Minibinder design against an SRPBCC domain-containing protein

This site on an SRPBCC domain-containing protein from a Rhodospirillaceae bacterium mixes two kinds of chemistry. Aromatic and methionine side chains lie beside a helix lined with aspartates and glutamates, so a binder has to cover greasy surface while living next to negative charge. All structures and binding outcomes here come from computer predictions of the complex, not from measurement.

The target sequence: MSNAPEITEAADSTRTLQVSRDFAVPVERLFAAWTDASQTCQWMGPKNVSCRIDRWDFQEGGDYVIVMLSAENKEHAAHGVFGTIDPPNRLTMSWIWQHEGEMQGVETFLDLKFTATTEGASELQLTHTMLPDGEMADAHSDGWQGALECLDAYLAE

The starting design, a 64-residue minibinder: RPPLDLLGWALVLFGEDAYDQYTDEEFEAEVERQAREDPRMADVYYRALARRRRYMRRRRRRRR

At the start, the binder's first helix rests against target Trp97, His140 and their neighbours, while its arginine-rich fourth helix faces the acidic stretch from target Glu135 to Asp142.

Step 1 is Ala48Pro + Arg58Ile, both in the fourth helix. Ala48 only grazes target Asp142, while Arg58 forms a salt bridge with target Glu135. When you put these swaps into the binder, predicted affinity holds. Pro48 stays at the fringe and Ile58 makes no lasting contact, which suggests that this bridge near the helix end contributes little. The starting design is kept.

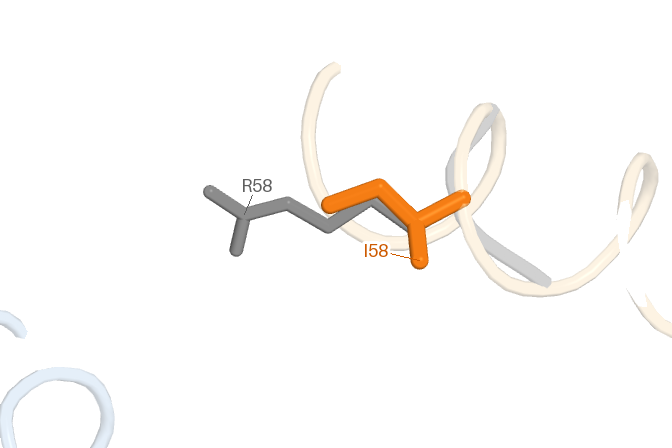
Arg58Ile, with the old binder overlaid on the new pose, in close-up colours of gray for old, orange for new and blue for target residues, none of which is near enough to draw here. In every panel, a dashed line is a polar contact in that particular model; only those that persist from model to model count as bonds in the text.

Step 2 is Val44Gln, at a fourth-helix position that leans on target Asp142. As a result, computed affinity is essentially unchanged. Gln44 leaves the aspartate and just brushes target Gly146 and Glu149. A neutral polar side chain seems tolerable here, but the swap is not adopted.

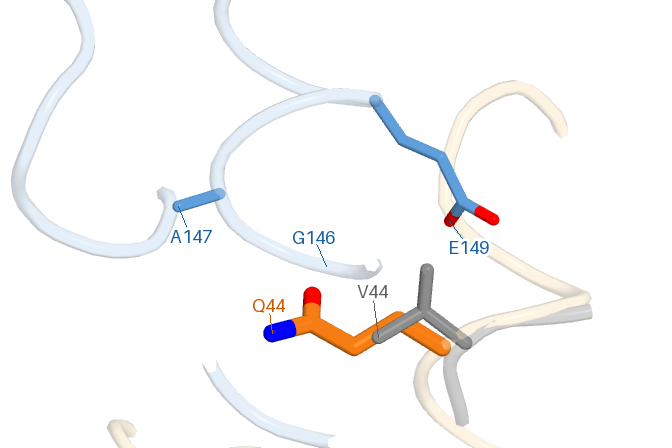
Val44Gln near target Gly146, Ala147 and Glu149, with the old binder overlaid on the new pose.

Step 3 is Ala48Tyr, returning to the alanine at the edge of target Asp142. Swapped into the best design so far, it does not alter predicted binding. The large ring makes no more of that contact than the methyl group did, so the position probably lies outside the close-fitting interface. The starting design stays.

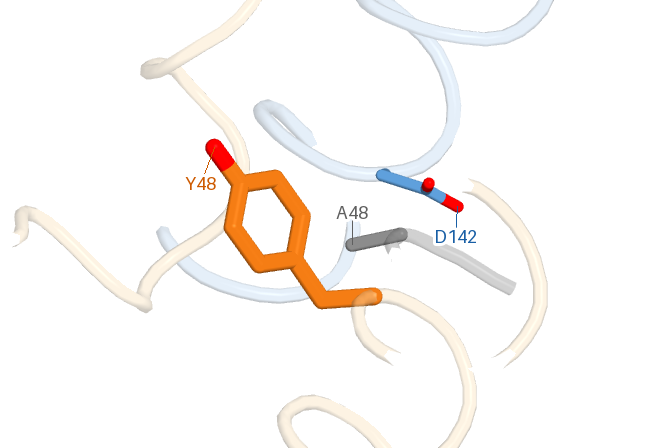
Ala48Tyr beside target Asp142.

Step 4 is Gly8Trp + Trp9Thr + Leu13Ile, all in the first helix. Gly8 skims target Ala139, Asp142 and Gly143. Trp9 sits among target Pro46, Trp97, His140, Gly143 and Trp144, hydrogen bonding to the Gly143 backbone, and Leu13 touches target His76 and Trp97. With these swaps, modelled binding comes out about equal to the best design so far. Thr9 and Ile13 lose contact, but the binder repositions and Trp8 meets target Met44, Pro46, Met68 and Ala147. The new indole may compensate for the old one. None of the swaps is kept.

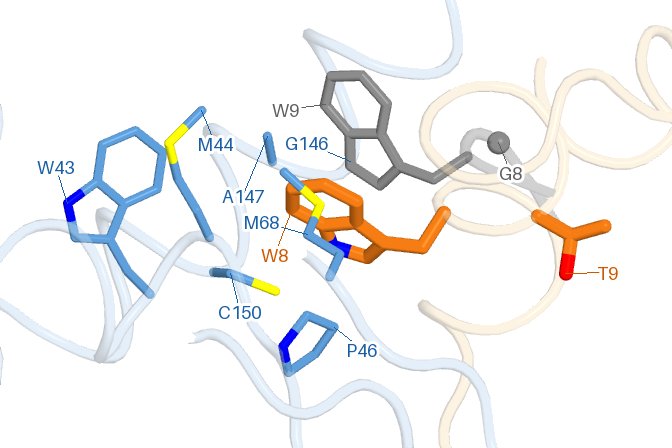
Gly8Trp + Trp9Thr near target Met44, Pro46, Met68 and Ala147, with the old binder overlaid on the new pose.

Step 5 is Asp5Glu + Asp24Glu. Asp5, in the opening loop, lies against target Asn48, and Asp24, in the third helix, is away from the target. When you put both into the binder, predicted affinity rises. Glu5 still touches Asn48 and Glu24 touches nothing on the target. Elsewhere, binder Arg40 gains salt bridges to target Glu149 and Asp152, and the Leu13 backbone hydrogen bonds to target His99. The effect may be indirect, and neither swap can be credited alone. Both are carried forward.

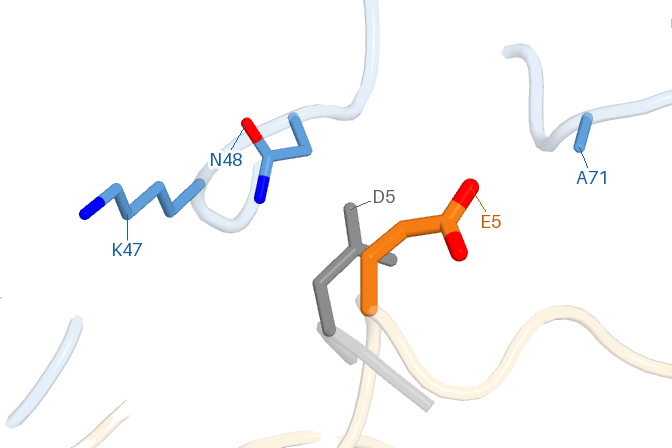
Asp5Glu near target Lys47, Asn48 and Ala71.

Step 6 is Leu13Phe + Ala35Glu + Asp38Ala. Leu13 contacts target His76, Trp97 and His99, Ala35 in the third helix is off the interface, and Asp38 in the following loop now only grazes target Lys47. As a result of these swaps, computed affinity increases. Phe13 keeps His76 and Trp97 and extends to target Met68, Glu35 makes no contact, and Ala38 brushes target Glu149. A flat ring plausibly suits this methionine and aromatic patch, although this step cannot separate the swaps. All three are carried forward.

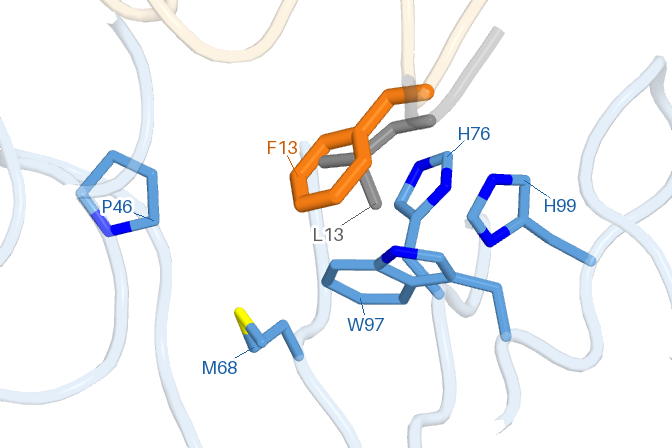
Leu13Phe among target Met68, His76 and Trp97.

Step 7 is Gly8Lys, where the glycine skims target Ala139, Asp142 and Gly143. Swapped into the best design so far, it severely impairs predicted binding. Lys8 hardly engages Asp142 despite its opposite charge. The binder moves, and its Trp9 leaves target Trp97 and His140 for Met44, Gly45 and Ala147. Lysine probably dislodges the helix without supplying the replacement hydrophobic contacts that tryptophan made in step 4. Gly8 stays.

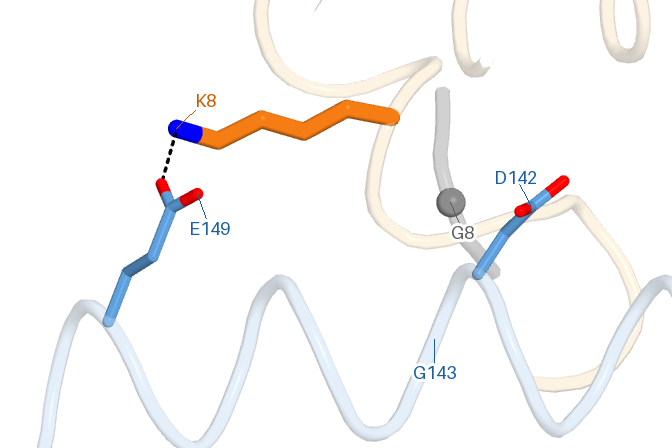
Gly8Lys near target Asp142, Gly143 and Glu149.

Step 8 is Val12Ile + Ala38Gly + Arg58Thr. Val12, in the first helix, nestles against target Trp97, Met136, Ala139 and His140, with a backbone hydrogen bond to His99. Ala38 and Arg58 lightly touch target Glu149 and Glu135, respectively. With these swaps, modelled binding comes out weaker than for the best design so far. Ile12 trades Met136 and the His99 bond for target Glu100 and Met103, while Gly38 and Thr58 lose contact. The extra carbon may fit poorly, or glycine may loosen the loop. The set is dropped.

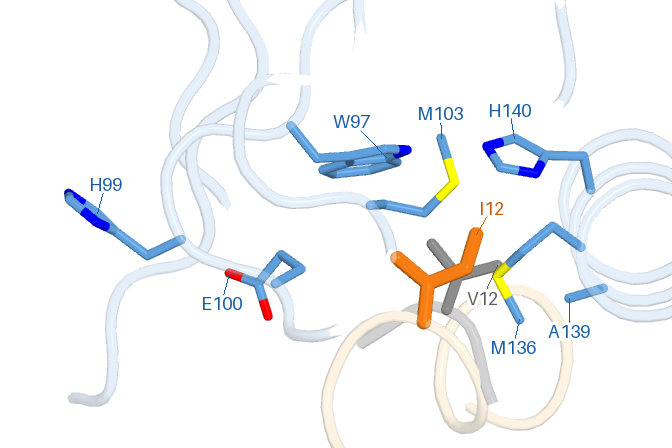
Val12Ile among target Trp97, His99, Met103, Met136 and His140.

Step 9 is Ala10Leu, at a first-helix position with no lasting target contact. When you put it into the binder, predicted affinity rises. Leu10 does not reach the target either, and the only new contact is a restored bridge from binder Arg58 to target Glu135. The contacts do not really explain the gain, though leucine might steady the binder's own fold. It is carried forward.

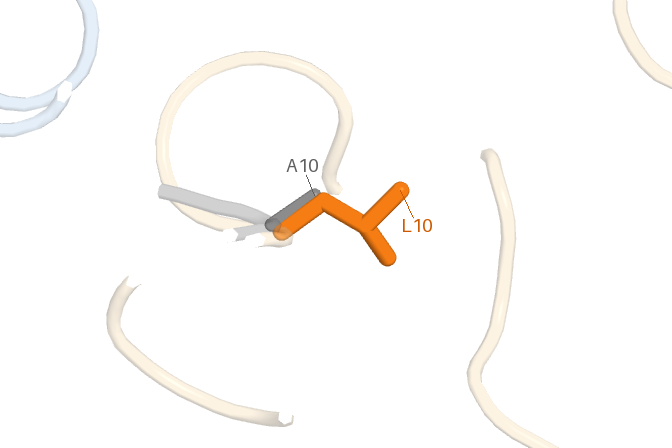
Ala10Leu, with no target residue near enough to draw.

Step 10 is Phe13Leu, replacing the ring that now touches target Pro46, Met68, His76 and Trp97. As a result, computed affinity decreases sharply. Leu13 retains only Trp97 from that group, along with a backbone hydrogen bond to target His99, and binder Trp9 loses target Pro46. This isolated reversal suggests that the ring spans the patch in a way leucine cannot, and that it contributed to the gain in step 6. Phe13 stays.

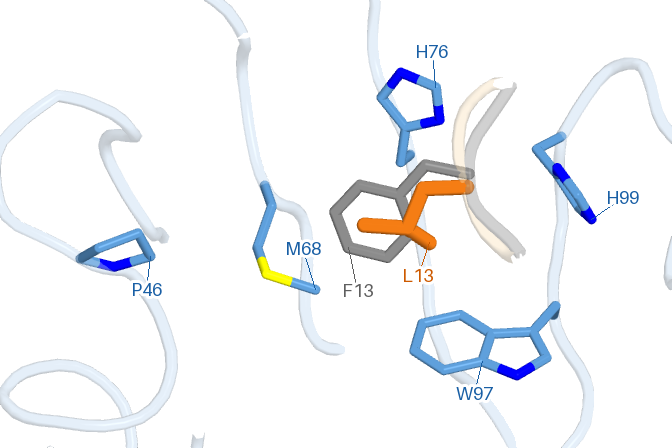
Phe13Leu among target Pro46, Met68, His76 and Trp97.

Step 11 is Phe13Tyr + Glu16Pro + Arg47Tyr. Phe13 occupies the patch just described, Glu16 in the second helix sits near the like-charged target Glu135, and Arg47 in the fourth helix forms a salt bridge with target Asp142. Swapped into the best design so far, the trio greatly impairs predicted binding. The prediction finds no reliable placement for the binder, so new contacts cannot be read. A buried hydroxyl, a proline in a helix and a lost charge pair are all possible causes. The set is discarded.

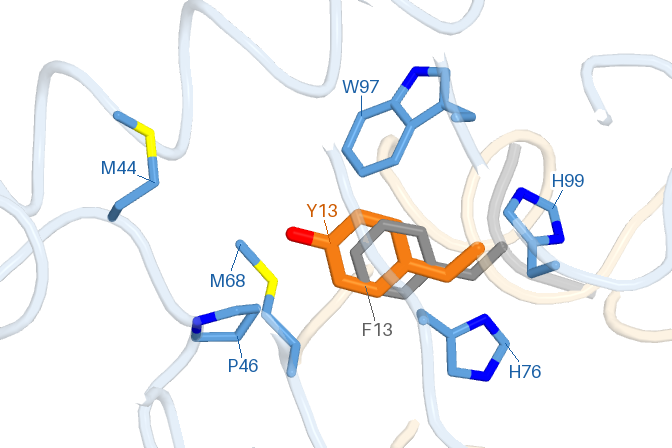
Phe13Tyr near target Pro46, Met68, His76 and Trp97.

Step 12 is Val44Glu, where the valine now rests against target Asp142 and Gln145. With this swap, modelled binding comes out far weaker than for the best design so far. Glu44 touches target Gly146 instead, the binder is displaced, and its Trp9 loses the hydrogen bond to target Gly143. Since the similarly sized glutamine was tolerated in the starting design, repulsion from target Asp142 and Glu149 is the likely cause. Val44 stays.

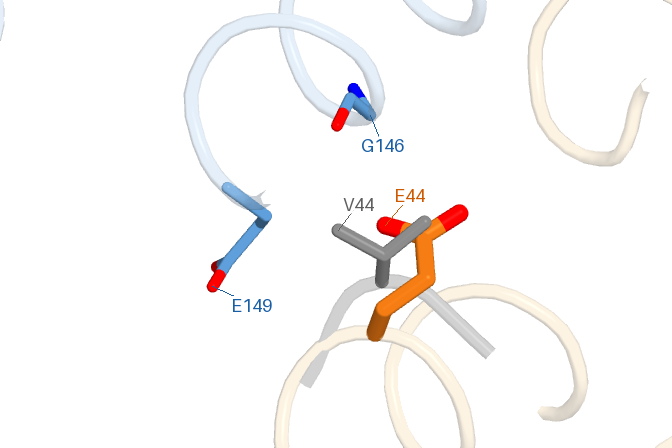
Val44Glu near target Gly146 and Glu149, with the old binder overlaid on the new pose.

Step 13 is Trp9Tyr + Glu16Phe + Arg58Lys. Trp9 sits in its pocket by target Trp97, His140 and Trp144, Glu16 is near target Glu135, and Arg58 pairs with that same glutamate. When you put these swaps into the binder, predicted affinity falls steeply. The binder docks differently, with Tyr9 against target Pro46, Gly146 and Ala147, Phe16 along target Glu100 to Glu102, and Lys58 bridging to Glu102. Losing the indole may unseat the first helix, but the other swaps could share the blame. None is kept.

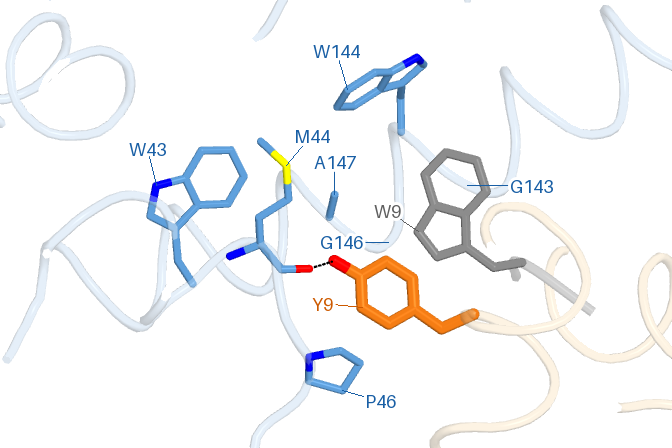
Trp9Tyr near target Pro46, Gly143, Trp144, Gly146 and Ala147.

Step 14 is Pro3Lys + Arg47Met + Arg51Met. Pro3, in the opening loop, touches target Ala71. Both fourth-helix arginines form salt bridges with target Asp142, and Arg51 also lies against target Ala139. As a result of these swaps, computed affinity decreases drastically, and no trustworthy bound arrangement emerges. Methionine offers a long side chain without charge, so leaving the acidic helix unpaired is a plausible cause, though Pro3Lys may contribute. The set is dropped.

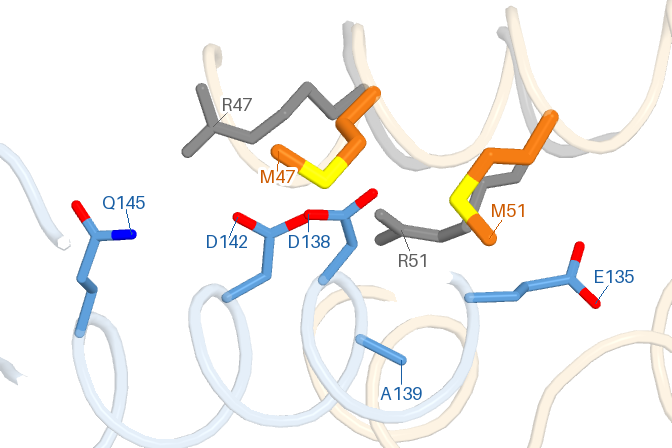
Arg47Met + Arg51Met near target Asp138, Ala139 and Asp142, with the variant overlaid on the earlier design's pose.

Step 15 is Phe14Tyr, at a first-helix ring that lies against target His76. Swapped into the best design so far, it boosts predicted binding. Tyr14 keeps that contact, adds target Lys74, and hydrogen bonds to target Ser70 and His76. Binder Arg47 also gains polar contacts with target Asp138 and Ser141. The hydroxyl probably helps because these strand residues offer it partners without the ring giving up its contact. Tyr14 is carried forward.

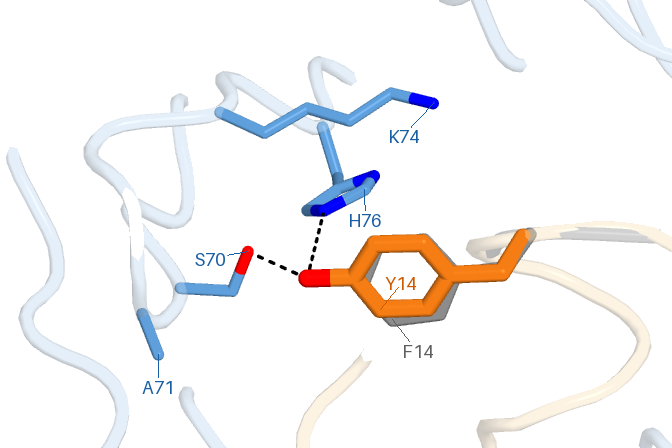
Phe14Tyr beside target Ser70, Lys74 and His76.

Step 16 is Phe13Ile, with the ring now set against target Met68, His76 and Trp97. With this swap, modelled binding comes out much weaker than for the best design so far. Ile13 touches target His76, Trp97 and His99 but misses Met68, and binder Tyr14 loses its bond to target Ser70. Hydrophobicity alone seems insufficient without the ring's reach. Phe13 stays.

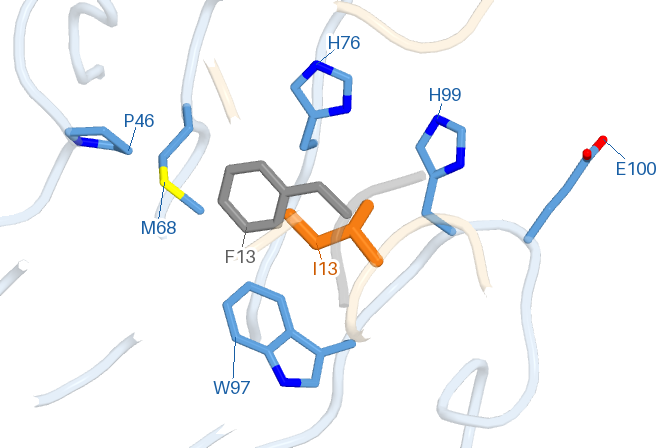
Phe13Ile among target Met68, His76, Trp97 and His99.

Step 17 is Phe13Leu + Ala48Gly, changing that same ring and the alanine that grazes target Asp142. When you put both into the binder, predicted affinity falls a long way. Leu13 meets target His76, Trp97 and His99 but not Met68, and Gly48 makes no contact. Glycine may weaken the helix, but step 10 suggests that the leucine is enough to explain the loss. Neither is kept.

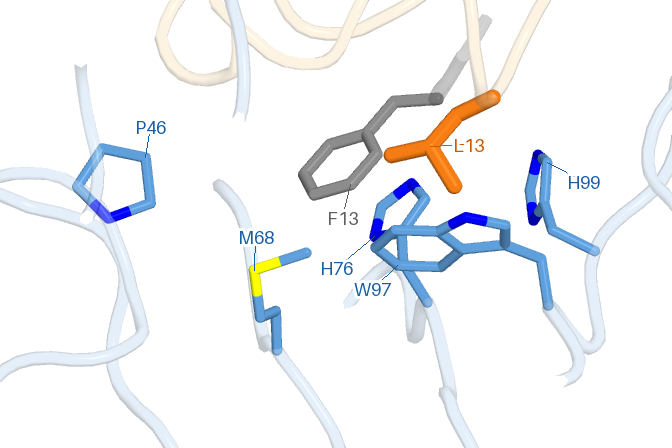
Phe13Leu near target Met68, His76, Trp97 and His99.

Step 18 is Phe13Leu + Asp17Glu, pairing the position that contacts target Met68, His76 and Trp97 with a second-helix aspartate off the interface. As a result, computed affinity decreases markedly. Leu13 gains a backbone hydrogen bond to His76 but again misses Met68, while Glu17 stays clear of the target. The missing ring is the likelier cause, and both swaps are dropped.

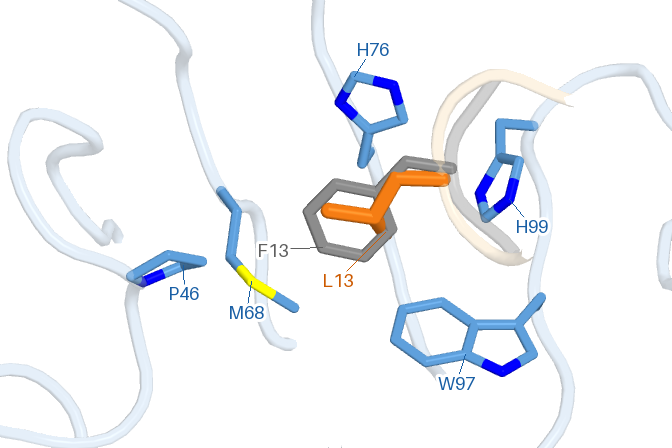
Phe13Leu beside target Met68, His76 and Trp97.

Step 19 is Phe13Leu alone, taking the ring away from target Met68, His76 and Trp97 with Tyr14 in place. Swapped into the best design so far, it strongly impairs predicted binding. Leu13 loses Met68, binder Trp9 loses target Pro46, and Tyr14 loses its bond to target Ser70. The ring appears to help position its neighbours as well as make its own contacts. Phe13 stays.

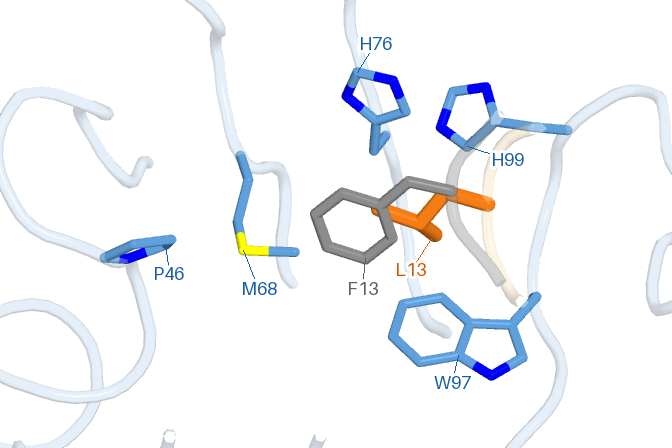
Phe13Leu with target Pro46, Met68, His76, Trp97 and His99.

The best design overall comes from step 15 and carries Asp5Glu + Ala10Leu + Leu13Phe + Phe14Tyr + Asp24Glu + Ala35Glu + Asp38Ala. Its predicted binding is far better than that of the starting design, and its interface is modelled with confidence.

The final sequence: RPPLELLGWLLVFYGEDAYDQYTEEEFEAEVERQEREAPRMADVYYRALARRRRYMRRRRRRRR

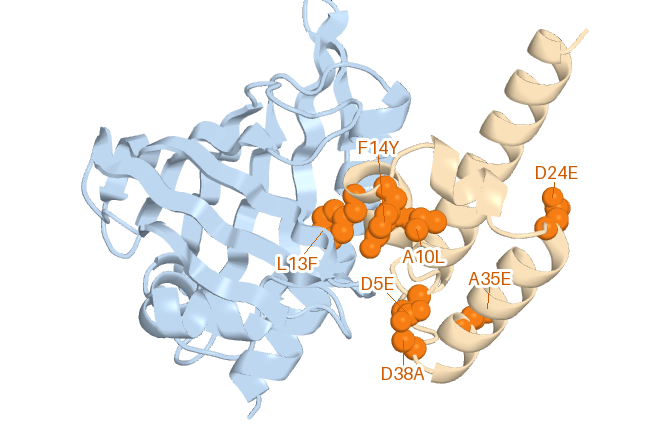
The final complex, with the target pale blue, the binder pale orange and side chains that differ from the start shown as orange spheres.

Against this target, the predictions favor a first helix rich in aromatic side chains. The clearest preferences are phenylalanine at binder position 13, reaching across target Met68, His76 and Trp97, and tyrosine at 14, hydrogen bonding to target Ser70 and His76. Trp9 and Val12 complete the core around target Trp97 and His140 and look worth keeping, although they were changed only in combinations. Leucine at 10 is favored without touching the target.

Along the acidic helix, the predictions favor positive or neutral partners. Binder Arg47 and Arg51 pair with target Asp138 and Asp142, though their importance is inferred from combined swaps, and binder Arg40, Arg54 and Arg58 extend the pairing toward target Glu149 and Glu135. Binder positions 48 and 58 appear more forgiving, and 44 accepts valine or glutamine. The predictions argue against leucine or isoleucine at 13, lysine at 8 and a negative charge at 44, and they suggest caution about removing the central arginines.